A nanobody against a Ner DNA-binding domain

The target is a Ner protein with a winged helix-turn-helix DNA-binding domain, and the sequence used may cover only part of the protein.

Target sequence: MTRKEDPRADWHPEIIKAEIHKRGLSFRALSIQAGYSKDSLKSVLRTPCKPYQQIVADALGVAPETIWPSRYQTESYIQKAS

Starting nanobody: QVQLVQSGGGLVQAGGSLRLSCAASVRISSIRFMGWYRQAPGKQRELVADILSDGSTDYADSGKGRFTISRDNAKNTVYLQMNRLKPEDTAVYYCHAYVYLGGYEFAWGQGTQVTVSS

Here is the predicted structure of the unmutated complex.
């Protein structure tokens, strides 16, 4: 059920899949085109991987930071408050 | 029609170093990312390191702390410096690039053997 969605939250994996399919594409087709193992790109739904994220974002016509804001924060410097 | 030409590689003793080079046929600024994958016999091809157009880098755990990826935009070339090599690093290393200019363009280099003897 609904907790309020954080508008800066990552897209839900099913939304990402739906947007890819809406464009006549699939993770399998993109993976094969790239010369990867079939469905390799699908791992991006669970595991951060900036190159795979770029490929999917290009397919959707948006920046990868739009799809996965949590994976593109400037975390290399960010310290926890307190 | 991006072409990648690899150089470097070869046989080295454990603890040694190698530098792999990969020259692209297009300007590096046109490339979304470049990097290296490797494939040992009987294993899946796996990421080693990549560098994205914004300069950010990513490293697989197996080479973290020992491998450094860099690029030289003037030479359209990406380098993988591999230090403190181990026999487990033995594999064929493939340069890989992704270019997006209104469509998906992927390229793989020809592969270079790296063999680390104990």

The site is mostly helical. It offers the target's nonpolar Leu30, Ala34, Pro51, Ile55 and Ala59, its polar Gln33, Tyr52 and Gln54, and its charged Lys50 and Asp58, with Tyr36 and Cys49 in adjoining loops. Residues are numbered sequentially along each chain, without an antibody numbering scheme, and every change is made in the binder. Nothing here has been measured: all structures and effects on binding are computed.

1. Would the Arg32→Tyr mutant be predicted to bind less well than the starting design? Result: Yes, less well. Arg32, in CDR1, lies against the target's Gln54 and forms a salt bridge with its Asp58. Tyrosine has no positive charge to offer that carboxylate, which may be why the mutant cannot be placed reliably.

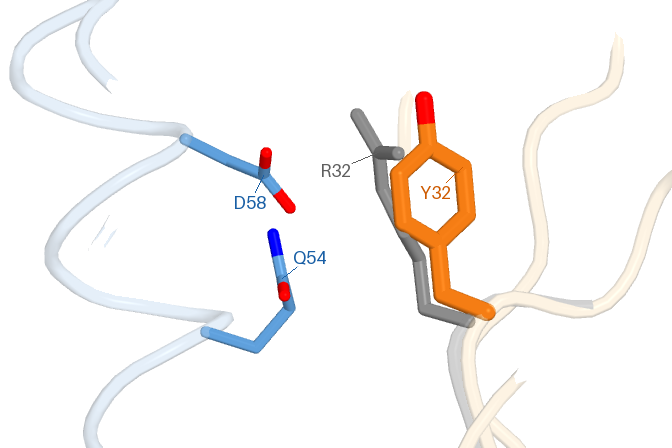
Arg32→Tyr laid onto the earlier design's pose near the target's Gln54 and Asp58, with the old side chain gray, the new one orange and target residues blue. Each close-up shows one of several predicted models, with close polar atoms joined by dashes; the description keeps to bonds found in a majority of the models.

2. Is Tyr104→Arg worth pursuing for predicted binding? Result: Yes, it is expected to bind far better. In CDR3, Tyr104 touches the target's Leu30, Gln33, Ile55 and Ala59. Arginine gives up Ile55 and a hydrogen bond to the Ala59 backbone, but keeps its own backbone bond to Gln33 and adds a second bond to that residue. Shedding the rigid ring may matter as much as the new bond. This becomes the best design so far.

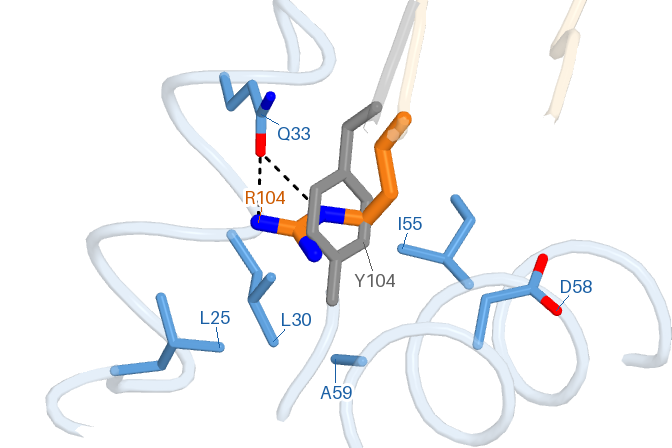
Tyr104→Arg beside the target's Leu30, Gln33, Ile55 and Ala59.

3. Compared with the best design so far, does Gly103→Arg improve predicted binding? Result: Yes, it improves, and the change is kept. Neither residue at this CDR3 position touches the target consistently, and neighbouring Arg104 even loses its backbone bond to the target's Gln33. The contacts do not explain the gain.

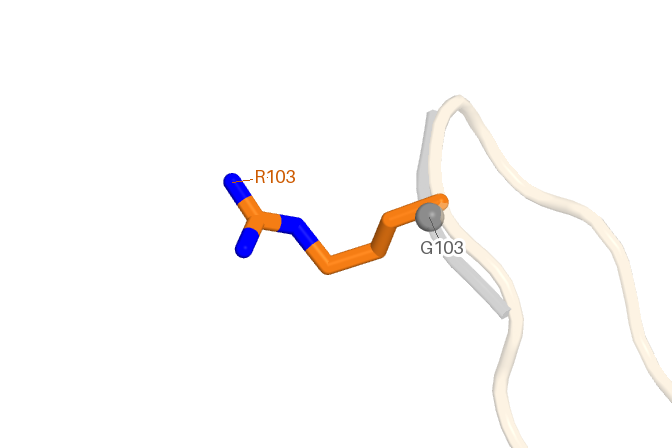
Gly103→Arg, with no target residue close enough to draw.

4. Is the binder predicted to bind better with Arg32→Tyr + Asp50→Leu + Tyr100→Ile + Arg104→Trp? Result: No, worse. Tyr32 still meets the target's Gln54 but lacks the salt bridge, Ile100 loses the target's Asp58, and Trp104 only grazes Gln33 and Asp58. Leu50 retains the contact with the target's Pro51. The binder's Tyr37 gains a hydrogen bond to the target's Tyr52, while its Leu52 leaves Lys50 and its Tyr98 leaves Gln54. No one change can be singled out.

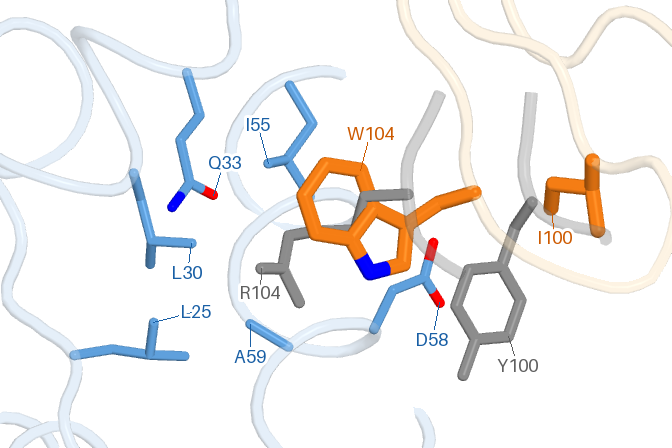
Arg104→Trp and Tyr100→Ile near the target's Gln33, Ile55 and Asp58.

5. Would Phe33→Asp + Asp50→Leu + Tyr98→Asn + Tyr100→Val be expected to bind less well than the best design so far? Result: Yes, far less well, and no dependable bound arrangement emerges. Three aromatic rings go at once: Phe33 from the target's Pro51 and Ile55, Tyr98 from its Gln54, Ile55 and Asp58, and Tyr100 from its Asp58. Smaller side chains probably cannot cover that surface, though their separate effects are unknown.

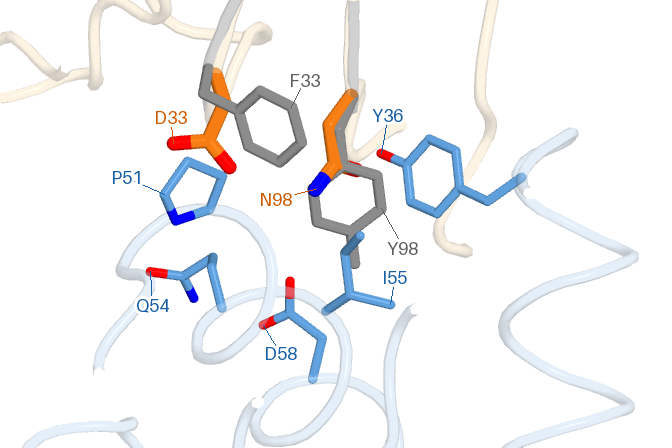
Tyr98→Asn and Phe33→Asp laid onto the earlier pose, near the target's Pro51, Gln54, Ile55 and Asp58.

6. Do the predictions make Arg104→Gly worth pursuing? Result: Yes, it is modelled to bind better, and it becomes the best design so far. Arginine's contacts with the target's Leu30 and Ala59 and its hydrogen bond to Gln33 disappear, leaving glycine just brushing Gln33. The contacts cannot account for the improvement, but it suggests that this position needs no large side chain.

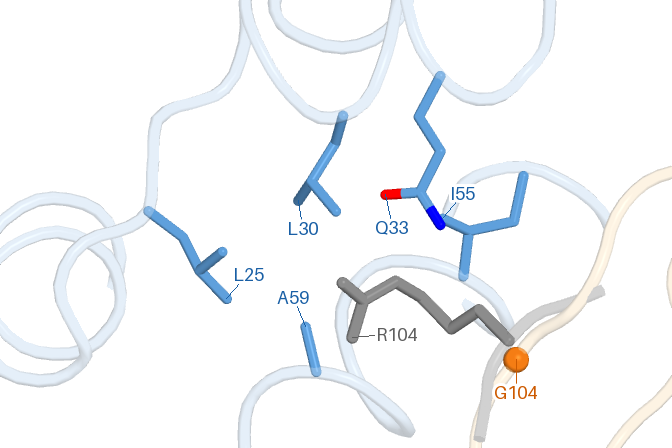
Arg104→Gly beside the target's Leu30, Gln33 and Ala59.

7. Against the best design so far, has Met34→Glu improved predicted binding? Result: No, it has declined sharply. Neither side chain at this CDR1 position keeps contact with the target. Residue 34 usually points into a nanobody's core, where a charge could be disruptive, but the interface itself offers no explanation.

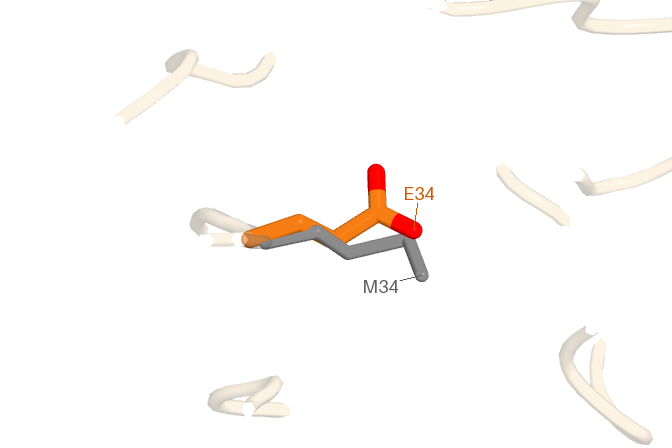
Met34→Glu, with no target residue within drawing range.

8. Is binding expected to be better with Arg32→His? Result: No, far worse, and the complex becomes uncertain. Histidine is shorter than arginine and mostly uncharged at neutral pH. Like tyrosine, it seems unable to replace the salt bridge to the target's Asp58.

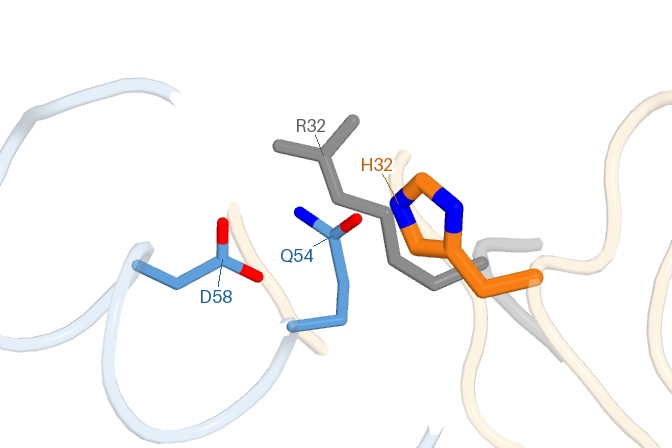
Arg32→His near the target's Gln54 and Asp58.

9. Would the Asp58→Phe mutant be predicted to bind less well than the best design so far? Result: No, about as well. This is the binder's own Asp58, in CDR2. Neither the acid nor the ring makes a lasting contact with the target here, and the change is not kept.

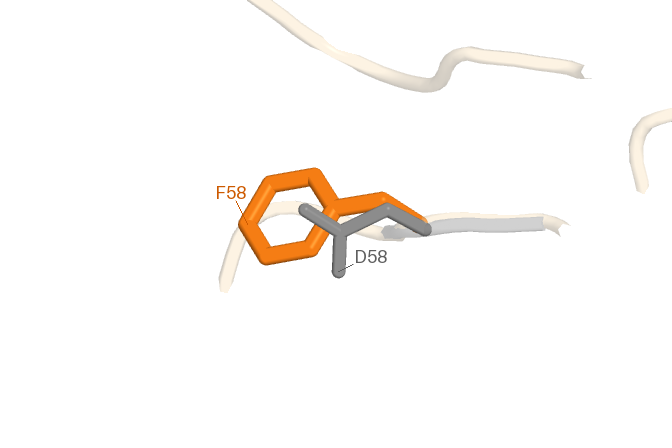
The binder's Asp58→Phe, with no target residue near enough to show.

10. Is Leu52→Phe + Ser56→Asn + Tyr100→Leu + Phe106→Tyr worth pursuing for predicted binding? Result: No, it is expected to bind far worse, with no trustworthy placement. Beforehand, Leu52 rests on the target's Lys50 and Pro51, Ser56 skims Lys50, Tyr100 meets Asp58, and Phe106 covers Gln33, Ala34 and Ile55. Even conservative changes can upset a close fit, but this mutant cannot tell us which ones do.

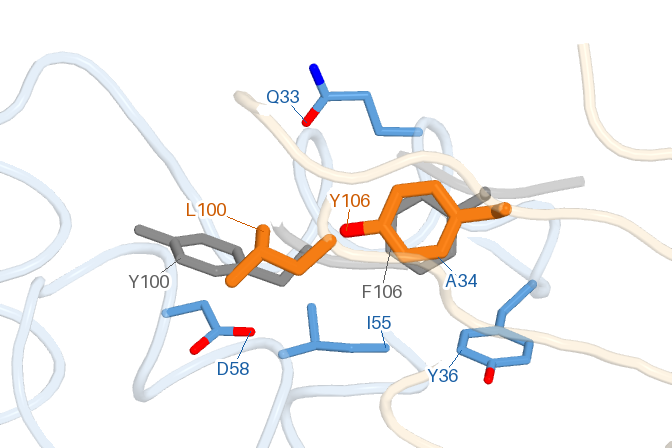
Phe106→Tyr and Tyr100→Leu near the target's Gln33, Ala34, Ile55 and Asp58.

11. Compared with the best design so far, does Tyr98→Gln improve predicted binding? Result: No, it falls steeply, and the binder's position is left in doubt. Tyr98, in CDR3, lies across the target's Gln54, Ile55 and Asp58 and hydrogen-bonds to that aspartate. Glutamine can form hydrogen bonds too, so polarity without the broad ring appears insufficient.

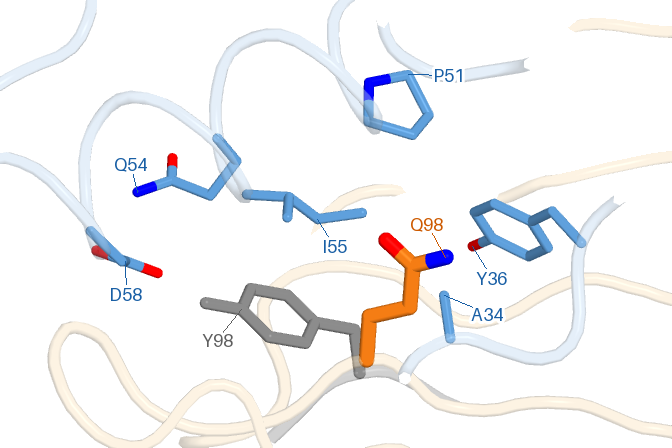
Tyr98→Gln laid onto the earlier pose, near the target's Gln54, Ile55 and Asp58.

12. Is the binder modelled to bind better with Leu52→Phe? Result: No, far worse. In CDR2, phenylalanine touches the target's Lys50 and Pro51 just as leucine does. The unchanged partners do not explain the loss, although the larger, flat ring may fit them less comfortably.

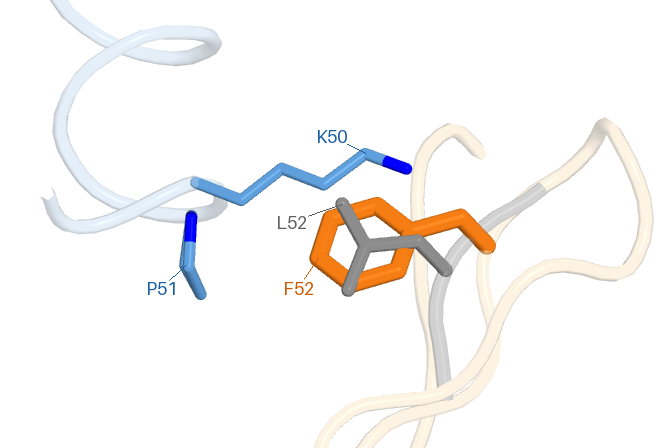
Leu52→Phe against the target's Lys50 and Pro51.

13. Would the Tyr98→Met mutant be expected to bind less well than the best design so far? Result: Yes, far less well, with no convincing complex. Methionine offers nonpolar surface for the target's Ile55 but no hydroxyl for its Asp58. Taken with glutamine, this suggests that the position benefits from having ring and hydrogen bond together.

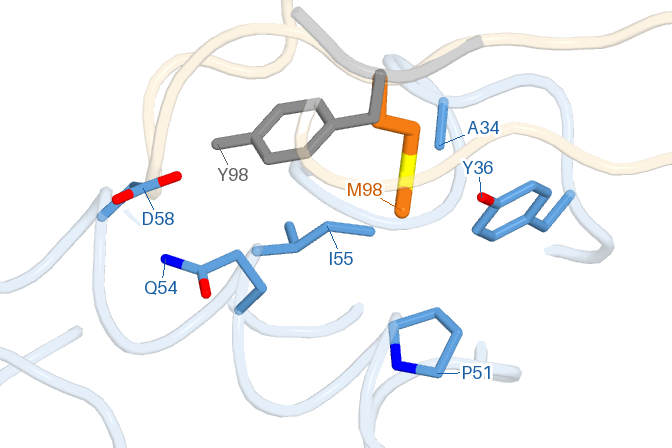
Tyr98→Met laid onto the earlier pose, near the target's Gln54, Ile55 and Asp58.

14. Do the predictions make Tyr100→Ser worth pursuing? Result: No, computed binding is far worse. In CDR3, Tyr100 leans on the target's Asp58, which serine scarcely reaches. Both carry a hydroxyl, so the ring's size and reach are probably what count. That would also fit the earlier mutants with isoleucine, valine or leucine here, though each carries other changes.

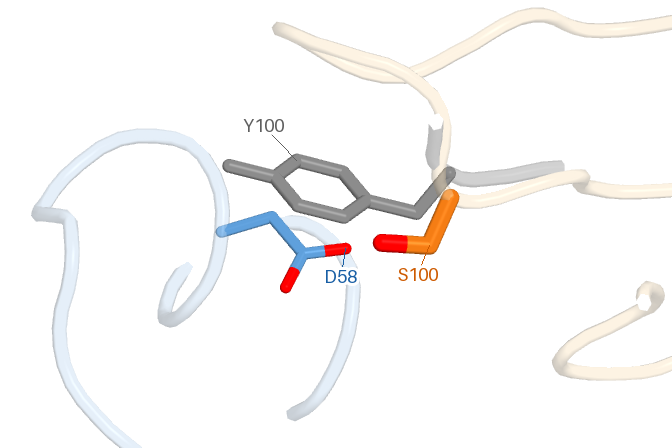
Tyr100→Ser beside the target's Asp58.

15. Against the best design so far, has Met34→Glu + Asp50→Leu + Asp58→Phe + Gly104→Arg improved predicted binding? Result: Yes, it has improved, and all four changes are kept. In CDR2, Leu50 settles against the target's Pro51, which aspartate only grazed, and Phe58 now reaches Cys49 and Pro51. Arg104 hydrogen-bonds to the target's Gln33 and touches its Asp58 and Ala59. The framework's Tyr37 gains hydrogen bonds to the target's Tyr36 and Tyr52 and rests against the former, while Glu34 stays out of contact.

Replacing two acids with nonpolar side chains plausibly suits the proline, but no single change can take the credit. Alone, Glu34 is predicted to be very harmful, Phe58 neutral, and Arg104 inferior to glycine, so their effects seem to depend on context.

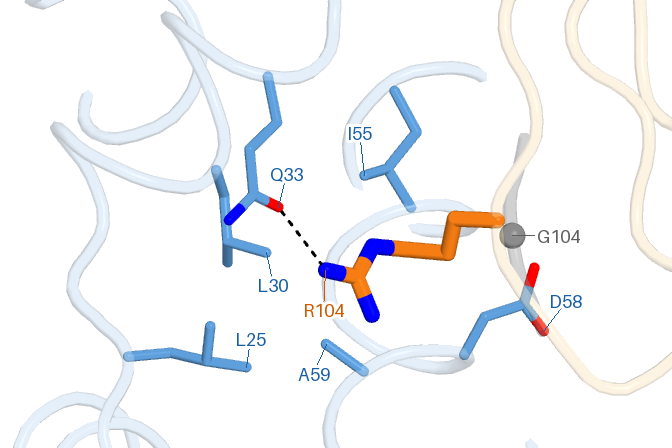
Gly104→Arg near the target's Gln33, Asp58 and Ala59.

16. Is predicted binding better with Phe33→Leu? Result: No, far worse. Leucine at this CDR1 position still touches the target's Pro51 and Ile55, and the binder's Arg104 even gains a contact with Leu30. The contacts alone do not explain the drop, but the ring may fill this nonpolar patch more completely.

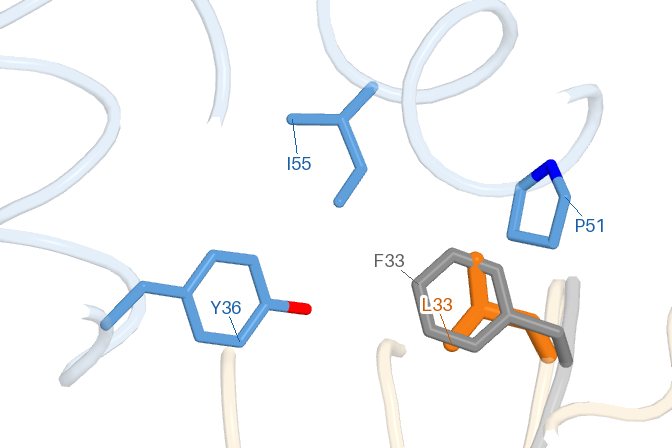
Phe33→Leu near the target's Tyr36, Pro51 and Ile55.

17. Would the Phe106→Arg mutant be predicted to bind less well than the best design so far? Result: Yes, far less well, and it finds no reliable position on the target. Phe106, in CDR3, covers the target's Gln33, Ala34 and Ile55. This largely nonpolar surface probably has little to offer a charged side chain.

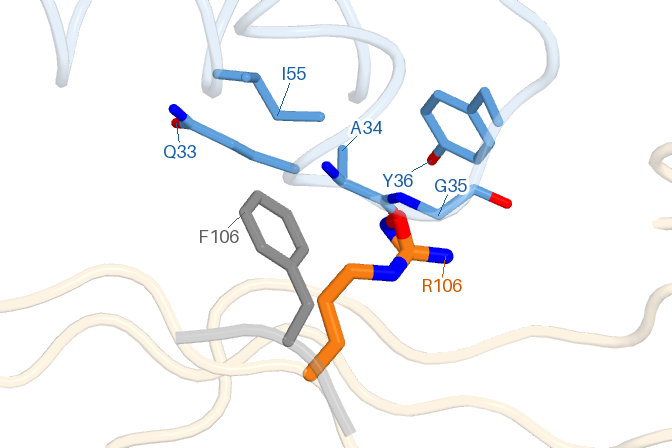
Phe106→Arg near the target's Gln33, Ala34 and Ile55.

The best design overall is mutant 15, which differs from the start by Met34→Glu + Asp50→Leu + Asp58→Phe + Gly103→Arg + Tyr104→Arg. It is predicted to bind far better than the starting nanobody, and its interface is modelled with confidence.

Final sequence: QVQLVQSGGGLVQAGGSLRLSCAASVRISSIRFEGWYRQAPGKQRELVALILSDGSTFYADSGKGRFTISRDNAKNTVYLQMNRLKPEDTAVYYCHAYVYLGRREFAWGQGTQVTVSS

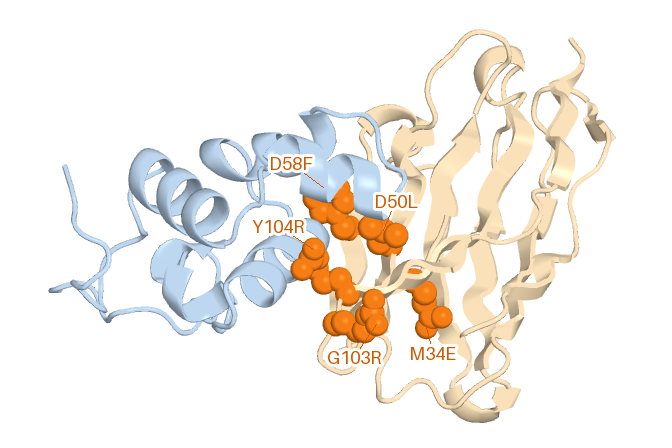
The final complex, with the target pale blue, the binder pale orange and the side chains that differ from the start as orange spheres.

What does this target want from a binder? Around its Asp58, the predictions favor the binder's Arg32 for a salt bridge, Tyr98 for a ring and a hydrogen bond, and Tyr100 for reach. Over its Ala34, Pro51 and Ile55 they favor the nonpolar rings of Phe33 and Phe106, with Leu52 beside its Lys50 and Pro51. The binder's Leu50 and Phe58 extend that nonpolar cover, though they are supported only as part of a combination. The target's Tyr36 is held by the binder's Tyr37, His96 and Trp108, none of which is varied here.

At the binder's position 104 the predictions favor arginine or glycine over tyrosine, and at 103 arginine over glycine, for reasons the contacts leave unclear. They argue against removing the charge at 32, giving up the rings at 33, 98, 100 or 106, enlarging Leu52 to phenylalanine, or introducing Glu34 on its own.